The target is a cupin domain-containing protein: MPIIRLYTGDDGQSHIEELDLESHPELAALQSTTGIVFRRVEPGYFSDWHCAPRRQFVITLEGEVEIGLGDGTVHRFGPGHATLAEDLTGQGHTTRAVGDRPRLTATVPLDG

The starting antibody Fv, heavy (H:) and light (L:) chains: VH: EVQLVQSGAEVKKPGESLKISCKGSGYTFTDYYIGWVRQMPGKGLEWMGIIHAGESFIRYSPSFQGQVTISADKSITTAYLQWSSLKASDTAMYYCARSIGKSDVFEFGLWGQGTLVTVSS VL: DIVMTQTPLSSPVTLGQPASISCRSSQSLFLFDYGELLSWLQQRPGQPPRLLIYEASNRASGVPDRFSGSGAGTDFTLKISRVEAEDVGVYYCMQYVNTTPTFGGGTKVEIK

Predicted structure:
Amino acid sequence: MPIIRLYTGDDGQSHIEELDLESHPELAALQSTTGIVFRRVEPGYFSDWHCAPRRQFVITLEGEVEIGLGDGTVHRFGPGHATLAEDLTGQGHTTRAVGDRPRLTATVPLDG
Amino acid sequence: EVQLVQSGAEVKKPGESLKISCKGSGYTFTDYYIGWVRQMPGKGLEWMGIIHAGESFIRYSPSFQGQVTISADKSITTAYLQWSSLKASDTAMYYCARSIGKSDVFEFGLWGQGTLVTVSS
Amino acid sequence: DIVMTQTPLSSPVTLGQPASISCRSSQSLFLFDYGELLSWLQQRPGQPPRLLIYEASNRASGVPDRFSGSGAGTDFTLKISRVEAEDVGVYYCMQYVNTTPTFGGGTKVEIK
């Protein structure tokens, strides 16, 4: 499923969960948002350990990202993927723009 | 009207306990973050901690961890800041502030009027 | 902790003239996919703080357009295009990139 949820588990660590429309019908309903922002970063750009400062969808339009988790795993996503960022507490994650093309994203902060 | 109303000024002696309040109204209290900010006399702002009553989430600034207790009572839509034993150095203005939106953690768009706490012998 | 340094400490300004306040952080405030996580707050004499700018450049609701924020990385600026008497007060920058917000020391704007 090209939609994932990044959230904080009971262990204080960020985890990834795949979201599908059958088990998450809220994805198929209108969701209130505050807007949309497009961003581009060059390959190699790195954000060290951080939590999501707010709940938002991040949709990858071009380029690729690696999300690093506290268990040492690294998860790679490219065009056609969306991340619901909800790891507002705990250790958080790392984010690195990878590949040879700039990463272009649409970010959609949730209002609810 | 959406607002935060804080409890009145306090005059205390060192060693006394204190619990000050921040009542939210005009919105769904359990959907938003409430932060606490200290301003010592003539000084700038210091973030103390944050609470989300709906998710029972509390985080403290390292500088205030173990120095204060943040809590909330959902039934009366009120957040609290509490000391078990006040010190003269706790003399300050204390503000509560709510996040702009339900999903934002630290974008404090709504502020209470402040509670002046004076601790002196 | 991320150290926030504001300059100047005091900015006496003639009514109707511009004011410019600088904020510098000890490390980058840019989070990949979230933007520049810096707010500007205004505290008028005897009043609580008021949010002016979030995410470096977005005006909060009800804030006049004479206030503008700019900057990226470690260097940020708040500008008041035409200072009015009601703009007297202390202005603070605040970072919220690493879940422990810290404030600059403040810049006092006053009418000369």
């Amino acid at each position: 499923m090209p939609i994932i949820r990044l959230y904080t588990g009971d262990d204080g660590q960020s985890h990834i969960e795949e979201l599908d429309l059958e088990s998450h019908p809220e994805l198929a309903a209108l969701q209130s948002t505050t807007g949309i922002v497009f961003r581009r970063v060059e390959p190699g750009y790195f954000s060290d350990w951080h939590c999501a400062p707010r709940r938002q969808f991040v949709i990858t339009l071009e380029g690729e990202v690696e999300i690093g988790l506290g268990d040492g795993t690294v998860h790679r996503f490219g065009p056609g993927h969306a991340t619901l960022a909800e790891d507002l507490t705990g250790q958080g994650h790392t984010t690195r723009a990878v590949g040879d093309r700039p990463r272009l994203t649409a970010t959609v902060p949730l209002d609810g | 009207e959406v607002q935060l109303v804080q409890s009145g000024a306090e005059v205390k002696k060192p060693g006394e306990s204190l619990k000050i309040s921040c009542k939210g109204s005009g919105y769904t209290f359990t959907d938003y973050y409430i932060g606490w900010v200290r301003q010592m006399p003539g000084k700038g702002l210091e973030w103390m901690g944050i609470i989300h009553a709906g998710e029972s989430f509390i985080r403290y600034s390292p500088s205030f961890q173990g120095q204060v207790t943040i809590s909330a009572d959902k039934s009366i839509t009120t957040a609290y800041l509490q000391w078990s034993s006040l010190k003269a150095s706790d003399t300050a203005m204390y503000y509560c502030a709510r996040s702009i939106g339900k999903s934002d953690v630290f974008e404090f768009g709504l502020w209470g009027q402040g509670t002046l706490v004076t601790v002196s012998s | 902790d991320i150290v926030m340094t504001q300059t100047p400490l005091s900015s006496p300004v003639t009514l109707g003239q511009p004011a410019s306040i600088s904020c510098r952080s000890s490390q980058s405030l840019f989070l990949f996919d979230y933007g520049e996580l810096l707010s500007w707050l205004q505290q008028r004499p005897g009043q609580p703080p008021r949010l002016l700018i979030y995410e470096a450049s977005n005006r909060a609701s009800g804030v006049p357009d004479r206030f503008s924020g700019s900057g990226a990385g470690t260097d940020f600026t708040l500008k008041i295009s035409r200072v009015e008497a009601e703009d007297v007060g202390v202005y603070y920058c605040m970072q919220y990139v690493n879940t422990t917000p810290t404030f600059g020391g403040g810049t006092k704007v006053e009418i000369k």

All structures and binding effects described here are computed, not measured.

## Trial 1: L:Asp33→Glu/L:Tyr34→Lys

Both substitutions lie in CDR-L1 (numbering is sequential along each chain, and target residues have no prefix). L:Asp33 forms a salt bridge with Arg103, while L:Tyr34 lies against Ala52, Pro53, Arg54 and Gln56. The variant is a far poorer predicted binder. No reliable pose emerges, and the effects of the two changes cannot be separated.

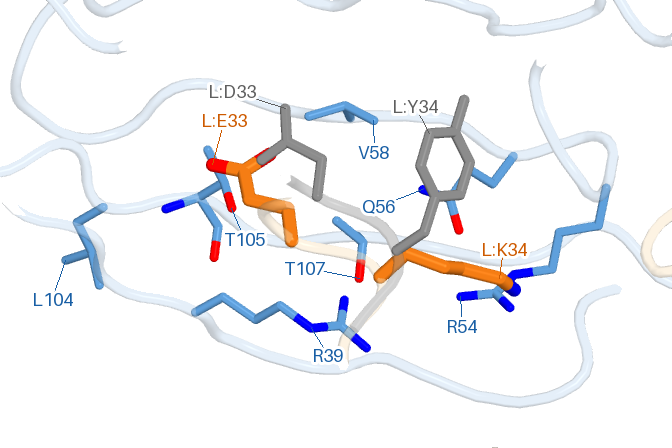
L:Asp33→Glu/L:Tyr34→Lys laid onto the parent's pose, with old side chains gray, new ones orange, and target residues including Arg39, Arg54 and Gln56 blue. Dashes in these pictures mark polar contacts in a single prediction; the text follows the consensus of the predictions, so the two can differ.

## Trial 2: L:Leu31→Ser/L:Gly35→Asp

In the same loop, L:Leu31 rests on His50 and Pro53, and L:Gly35 grazes Arg39. Predicted affinity is lower with this pair. The binding geometry is uncertain, but lost nonpolar contact or reduced backbone freedom could be responsible.

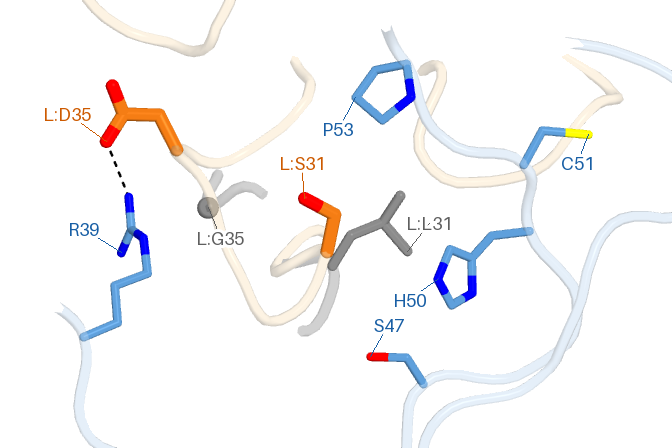
L:Leu31→Ser/L:Gly35→Asp with Arg39, His50 and Pro53.

## Trial 3: L:Phe32→Arg

The ring of L:Phe32 sits among Val41, Val65, Thr95, Ala97 and Arg103. Arginine here is predicted to weaken binding. The variant cannot be placed with confidence; a positive charge probably suits neither this largely nonpolar pocket nor the neighboring Arg103.

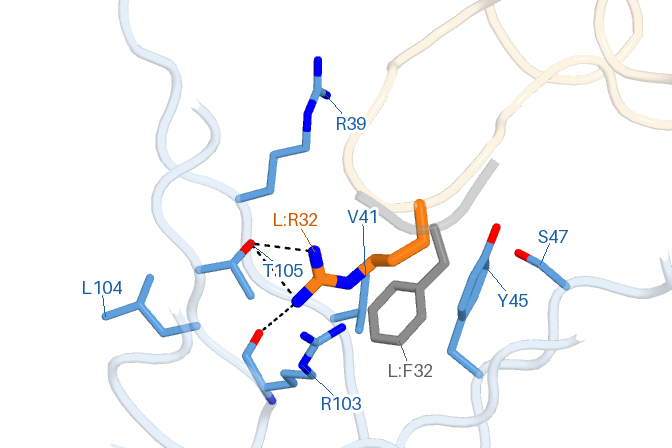
L:Phe32→Arg with Val41, Tyr45 and Arg103.

## Trial 4: H:Tyr33→Trp

H:Tyr33, in CDR-H1, only just reaches Leu88. Tryptophan gives a better predicted binder, which replaces the starting design as the parent sequence. Its larger ring meets both Leu88 and Thr89, likely covering more of this target loop.

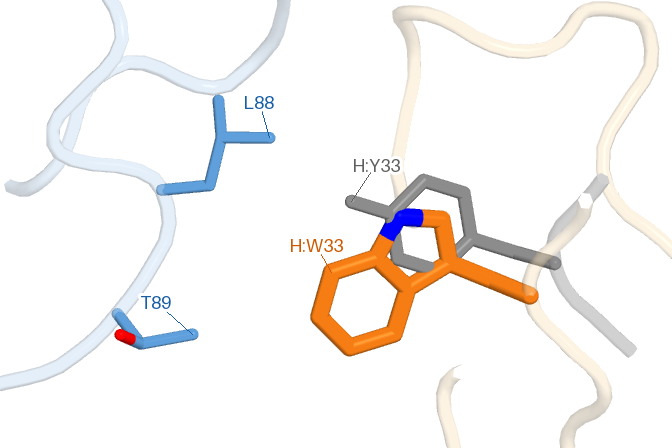
H:Tyr33→Trp beside Leu88 and Thr89.

## Trial 5: L:Phe32→Ser/L:Val97→Leu

L:Phe32 occupies the pocket by Val41, while L:Val97 in CDR-L3 brushes His50. Together the substitutions are predicted to stabilize the complex, and both are carried forward. L:Ser32 touches Val41 and Tyr45, and backbone hydrogen bonds now link both it and L:Phe30 to Tyr45. L:Leu97 remains marginal to the interface. The loop may settle more easily without the bulky ring, but neither change can be credited alone.

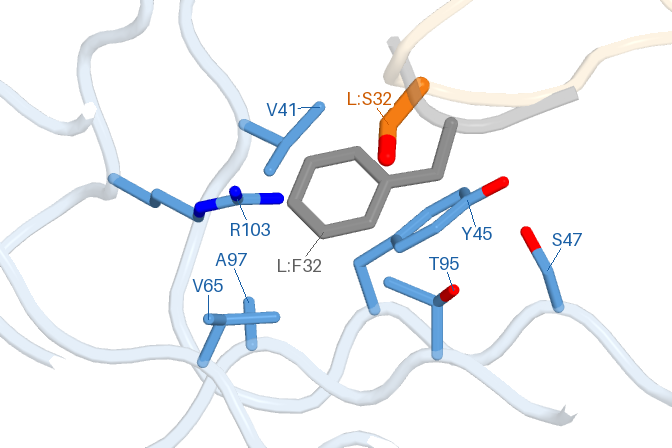
L:Phe32→Ser with Val41, Tyr45, Thr95 and Ala97.

## Trial 6: L:Leu31→Thr

In the new parent sequence, L:Leu31 leans on His50. Predicted affinity falls with threonine. The His50 contact survives and neighboring residues gain hydrogen bonds, but H:Trp33 loses Leu88 and H:Ser103 loses a hydrogen bond to Arg55. The shorter, branched side chain may shift how the whole Fv sits.

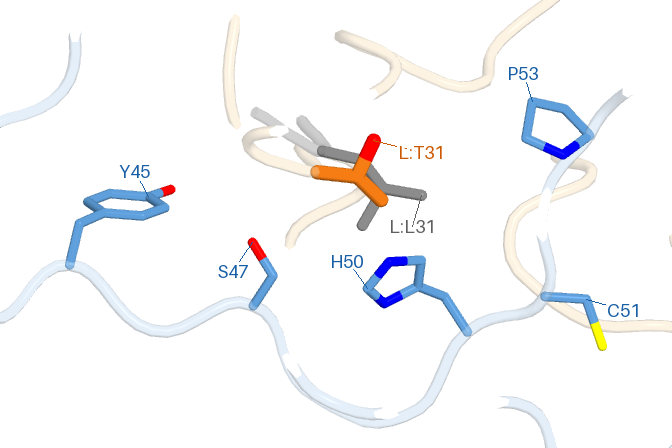
L:Leu31→Thr near Ser47, His50 and Pro53.

## Trial 7: H:Arg59→Trp/L:Gly35→Asp

H:Arg59 in CDR-H2 makes glancing contact with Gly90, as L:Gly35 does with Arg39. The pair is predicted to destabilize the complex severely. Yet H:Trp59 rests on Gly90 and L:Asp35 forms a salt bridge with Arg39, so the new contacts do not explain the result. Elsewhere, H:Ser103 loses its Leu110 contact and a hydrogen bond to Arg55, which may contribute.

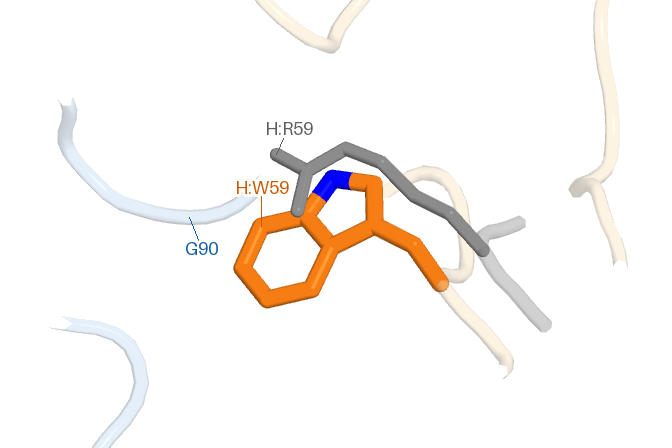
H:Arg59→Trp beside Gly90.

## Trial 8: L:Tyr34→Arg

L:Tyr34 lies along Ala52, Pro53, Arg54 and Gln56. With arginine, predicted affinity is much lower. There is no dependable pose to inspect, but exchanging a flat ring for a flexible cation near Arg54 plausibly costs packing and adds repulsion.

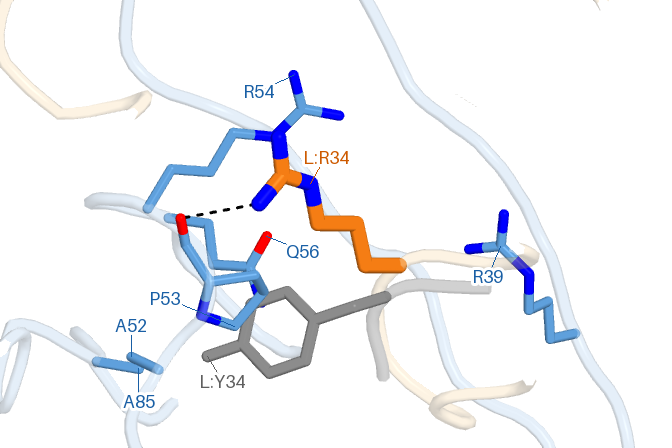
L:Tyr34→Arg with Ala52, Pro53, Arg54 and Gln56.

## Trial 9: H:Val105→Ser

H:Val105, in CDR-H3, touches Leu88 and hydrogen-bonds to Pro53, backbone to backbone. Serine is predicted to weaken binding greatly. Both interactions disappear, leaving only faint contact with Pro53. Valine's nonpolar packing probably holds the backbone in place, which would explain how a side-chain change can break a main-chain bond.

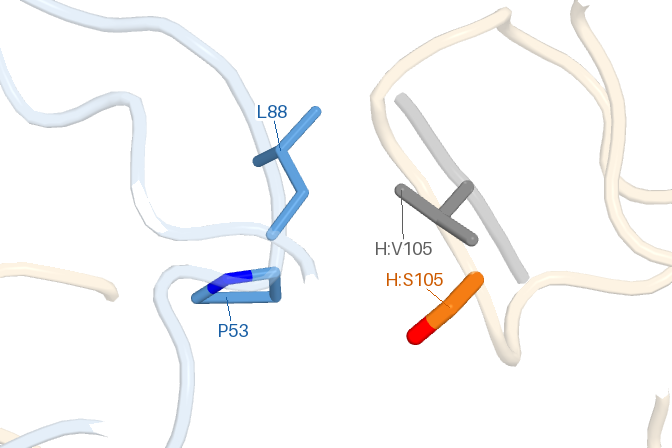
H:Val105→Ser with Pro53 and Leu88.

## Trial 10: L:Ser32→Leu

L:Ser32 contacts Val41 and Tyr45. Leucine raises predicted affinity and joins the parent sequence. It reaches Val41, Thr95, Arg96 and Ala97, with a backbone hydrogen bond to Ser47. L:Leu31 also regains Pro53 and L:Tyr34 bonds to the Arg54 backbone, although H:Trp33 leaves Leu88. Leucine seems to fill the pocket better than serine, without phenylalanine's rigid bulk.

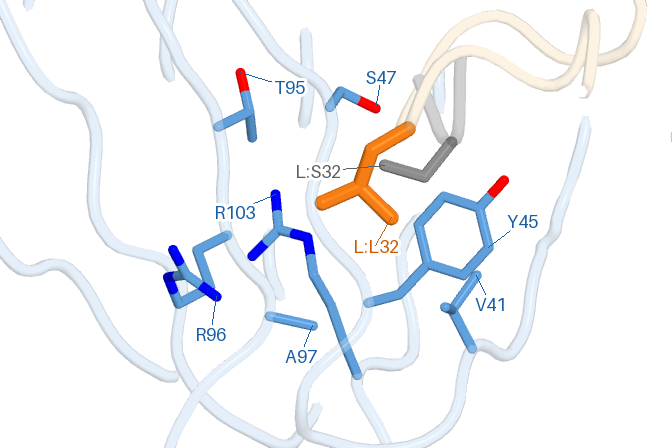
L:Ser32→Leu among Val41, Thr95, Arg96 and Ala97.

## Trial 11: L:Tyr34→Ser

L:Tyr34 now combines its packing around Pro53 with that bond to the Arg54 backbone. The serine variant is a much poorer predicted binder. It keeps Pro53 and hydrogen-bonds to Gln56, but no longer reaches Ala52 or Arg54. Taken with the arginine result, this suggests that the broad aromatic surface matters.

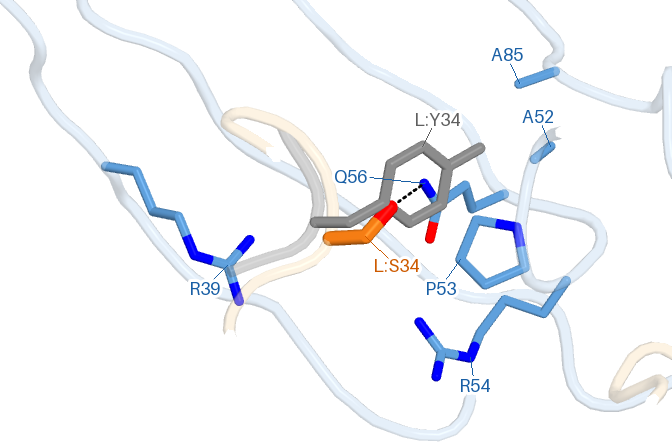
L:Tyr34→Ser with Ala52, Pro53, Arg54 and Gln56.

## Trial 12: H:Trp33→Thr/L:Asp33→Tyr

H:Trp33 covers Thr89, while L:Asp33 touches Val58 and pairs with Arg103. Predicted affinity drops sharply when both are replaced. H:Thr33 makes no lasting target contact. L:Tyr33 spreads across Val58, Thr95, Arg103, Thr105 and Thr107, but trades the salt bridge for a hydrogen bond, and L:Phe30 and L:Leu32 lose some of their contacts. The missing charge, crowding in CDR-L1 or the missing tryptophan could each play a part.

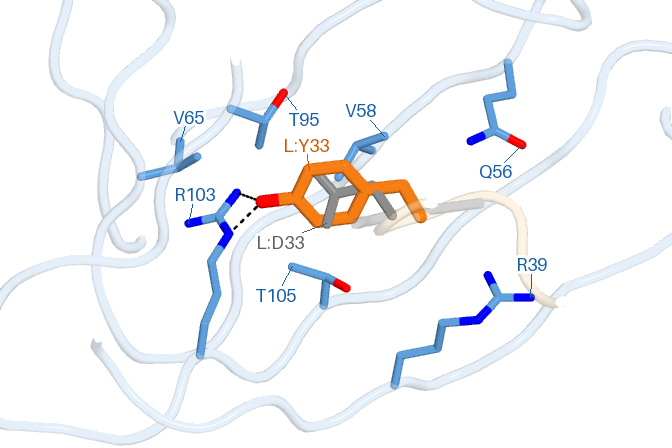
L:Asp33→Tyr with Val58, Thr95, Arg103 and Thr105.

## Trial 13: H:Phe57→Val/L:Leu32→Ser

H:Phe57 in CDR-H2 lies against Thr89, and L:Leu32 fills the pocket between Val41 and Ala97. This combination is predicted to destabilize the complex. H:Val57 hardly reaches Thr89, and L:Ser32 withdraws to Val41 and Tyr45. Since trial 10 favors leucine over serine, that reversal probably explains at least part of the loss; the effect of H:Val57 is unresolved.

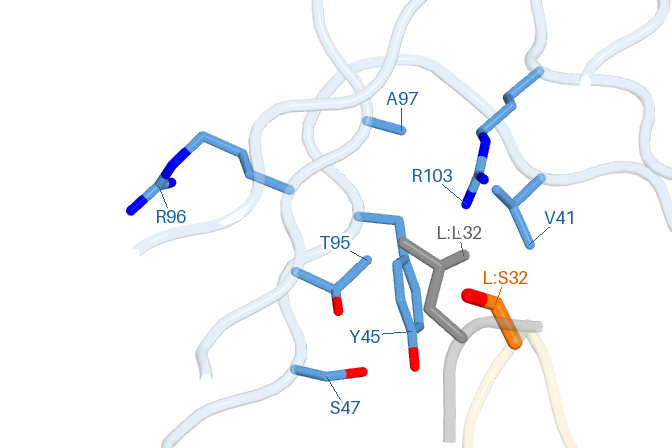
L:Leu32→Ser with Val41, Tyr45, Thr95 and Ala97.

## Trial 14: L:Glu55→Arg

L:Glu55, in CDR-L2, forms a salt bridge with Arg54. Reversing its charge yields a far poorer predicted binder. L:Arg55 still touches Arg54, but attraction has presumably become repulsion, and L:Tyr34 loses its bond to the Arg54 backbone.

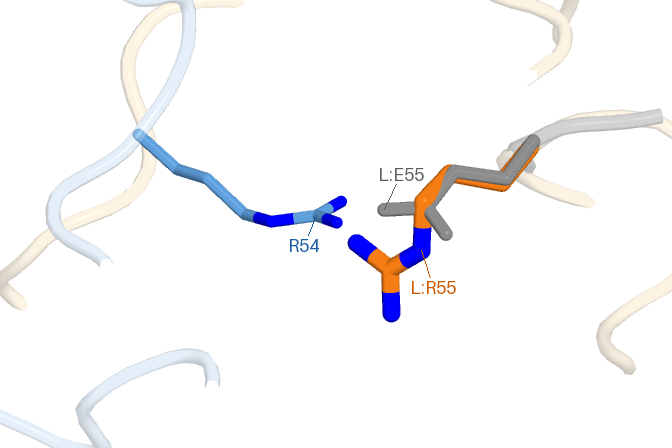
L:Glu55→Arg beside Arg54.

## Trial 15: H:Val105→Ile

H:Val105 contacts Pro53 and Leu88, and isoleucine adds just one carbon. The substitution is predicted to weaken binding. H:Ile105 keeps valine's interactions and adds packing against Pro53, but H:Trp33 loses Thr89 and H:Ser103 loses a hydrogen bond to Arg55. The extra bulk may nudge the heavy-chain loops away from the target.

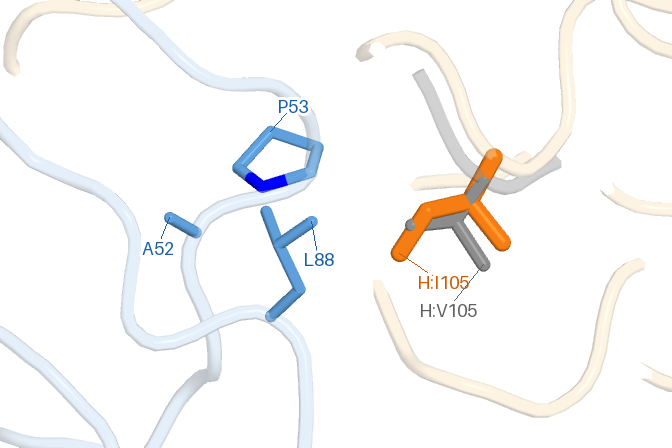
H:Val105→Ile with Ala52, Pro53 and Leu88.

## Trial 16: L:Leu32→Gly

L:Leu32 nestles against Val41, Thr95, Arg96 and Ala97. Predicted affinity is lower with glycine. This position is left with only a backbone hydrogen bond to Tyr45, so the vacant pocket, perhaps with a looser loop, is the likely cause.

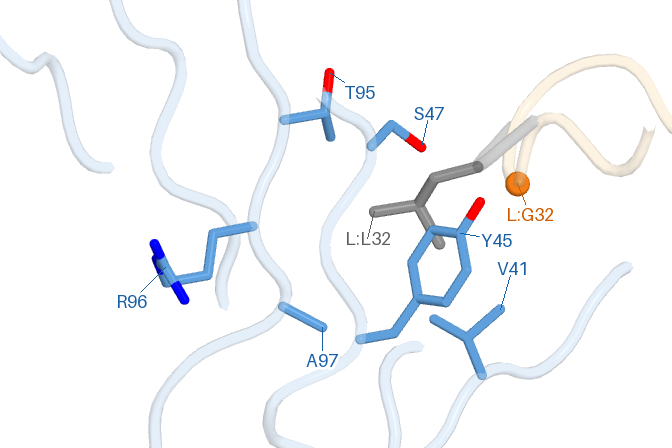
L:Leu32→Gly with Val41, Tyr45, Thr95 and Ala97.

## What the predictions favor

The best design is the parent sequence from trial 10, which differs from the start by H:Tyr33→Trp/L:Phe32→Leu/L:Val97→Leu. It is a far better predicted binder than the starting Fv, and its interface is modelled with confidence.

Its sequence is: VH: EVQLVQSGAEVKKPGESLKISCKGSGYTFTDYWIGWVRQMPGKGLEWMGIIHAGESFIRYSPSFQGQVTISADKSITTAYLQWSSLKASDTAMYYCARSIGKSDVFEFGLWGQGTLVTVSS VL: DIVMTQTPLSSPVTLGQPASISCRSSQSLFLLDYGELLSWLQQRPGQPPRLLIYEASNRASGVPDRFSGSGAGTDFTLKISRVEAEDVGVYYCMQYLNTTPTFGGGTKVEIK

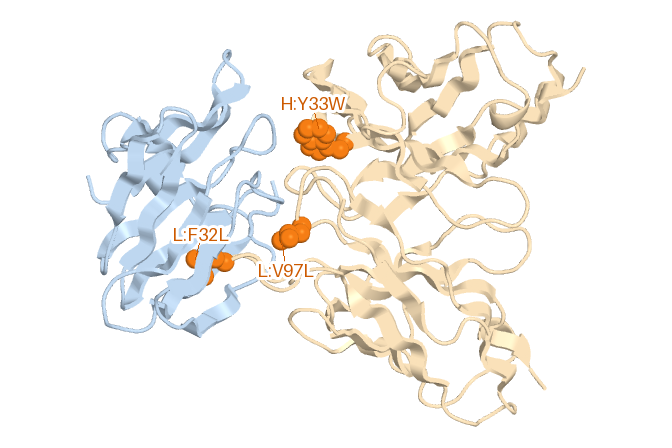
The final complex, with the target pale blue, the binder pale orange, and side chains that differ from the start as orange spheres.

CDR-L1 carries much of the interface. The predictions favor leucine at L:31 against His50 and Pro53, a medium-sized nonpolar leucine at L:32 in the Val41 pocket, and tyrosine at L:34 along Ala52 to Arg54. They also favor acidic partners for two target arginines: L:Glu55 for Arg54 and probably L:Asp33 for Arg103, though the latter is never changed alone. L:Leu97 is retained without evidence of a benefit of its own.

On the heavy chain, the Leu88–Thr89 loop is best matched by a large aromatic ring at H:33, with H:Phe57 alongside. H:105 favors a compact valine over either serine or isoleucine.

The predictions argue against positive charge at L:32, L:34 or L:55, and against shrinking the side chains at L:31, L:34 or H:105, or the leucine at L:32. They also caution against judging a substitution by its own new contacts, since several local gains accompany losses elsewhere and lower predicted affinity.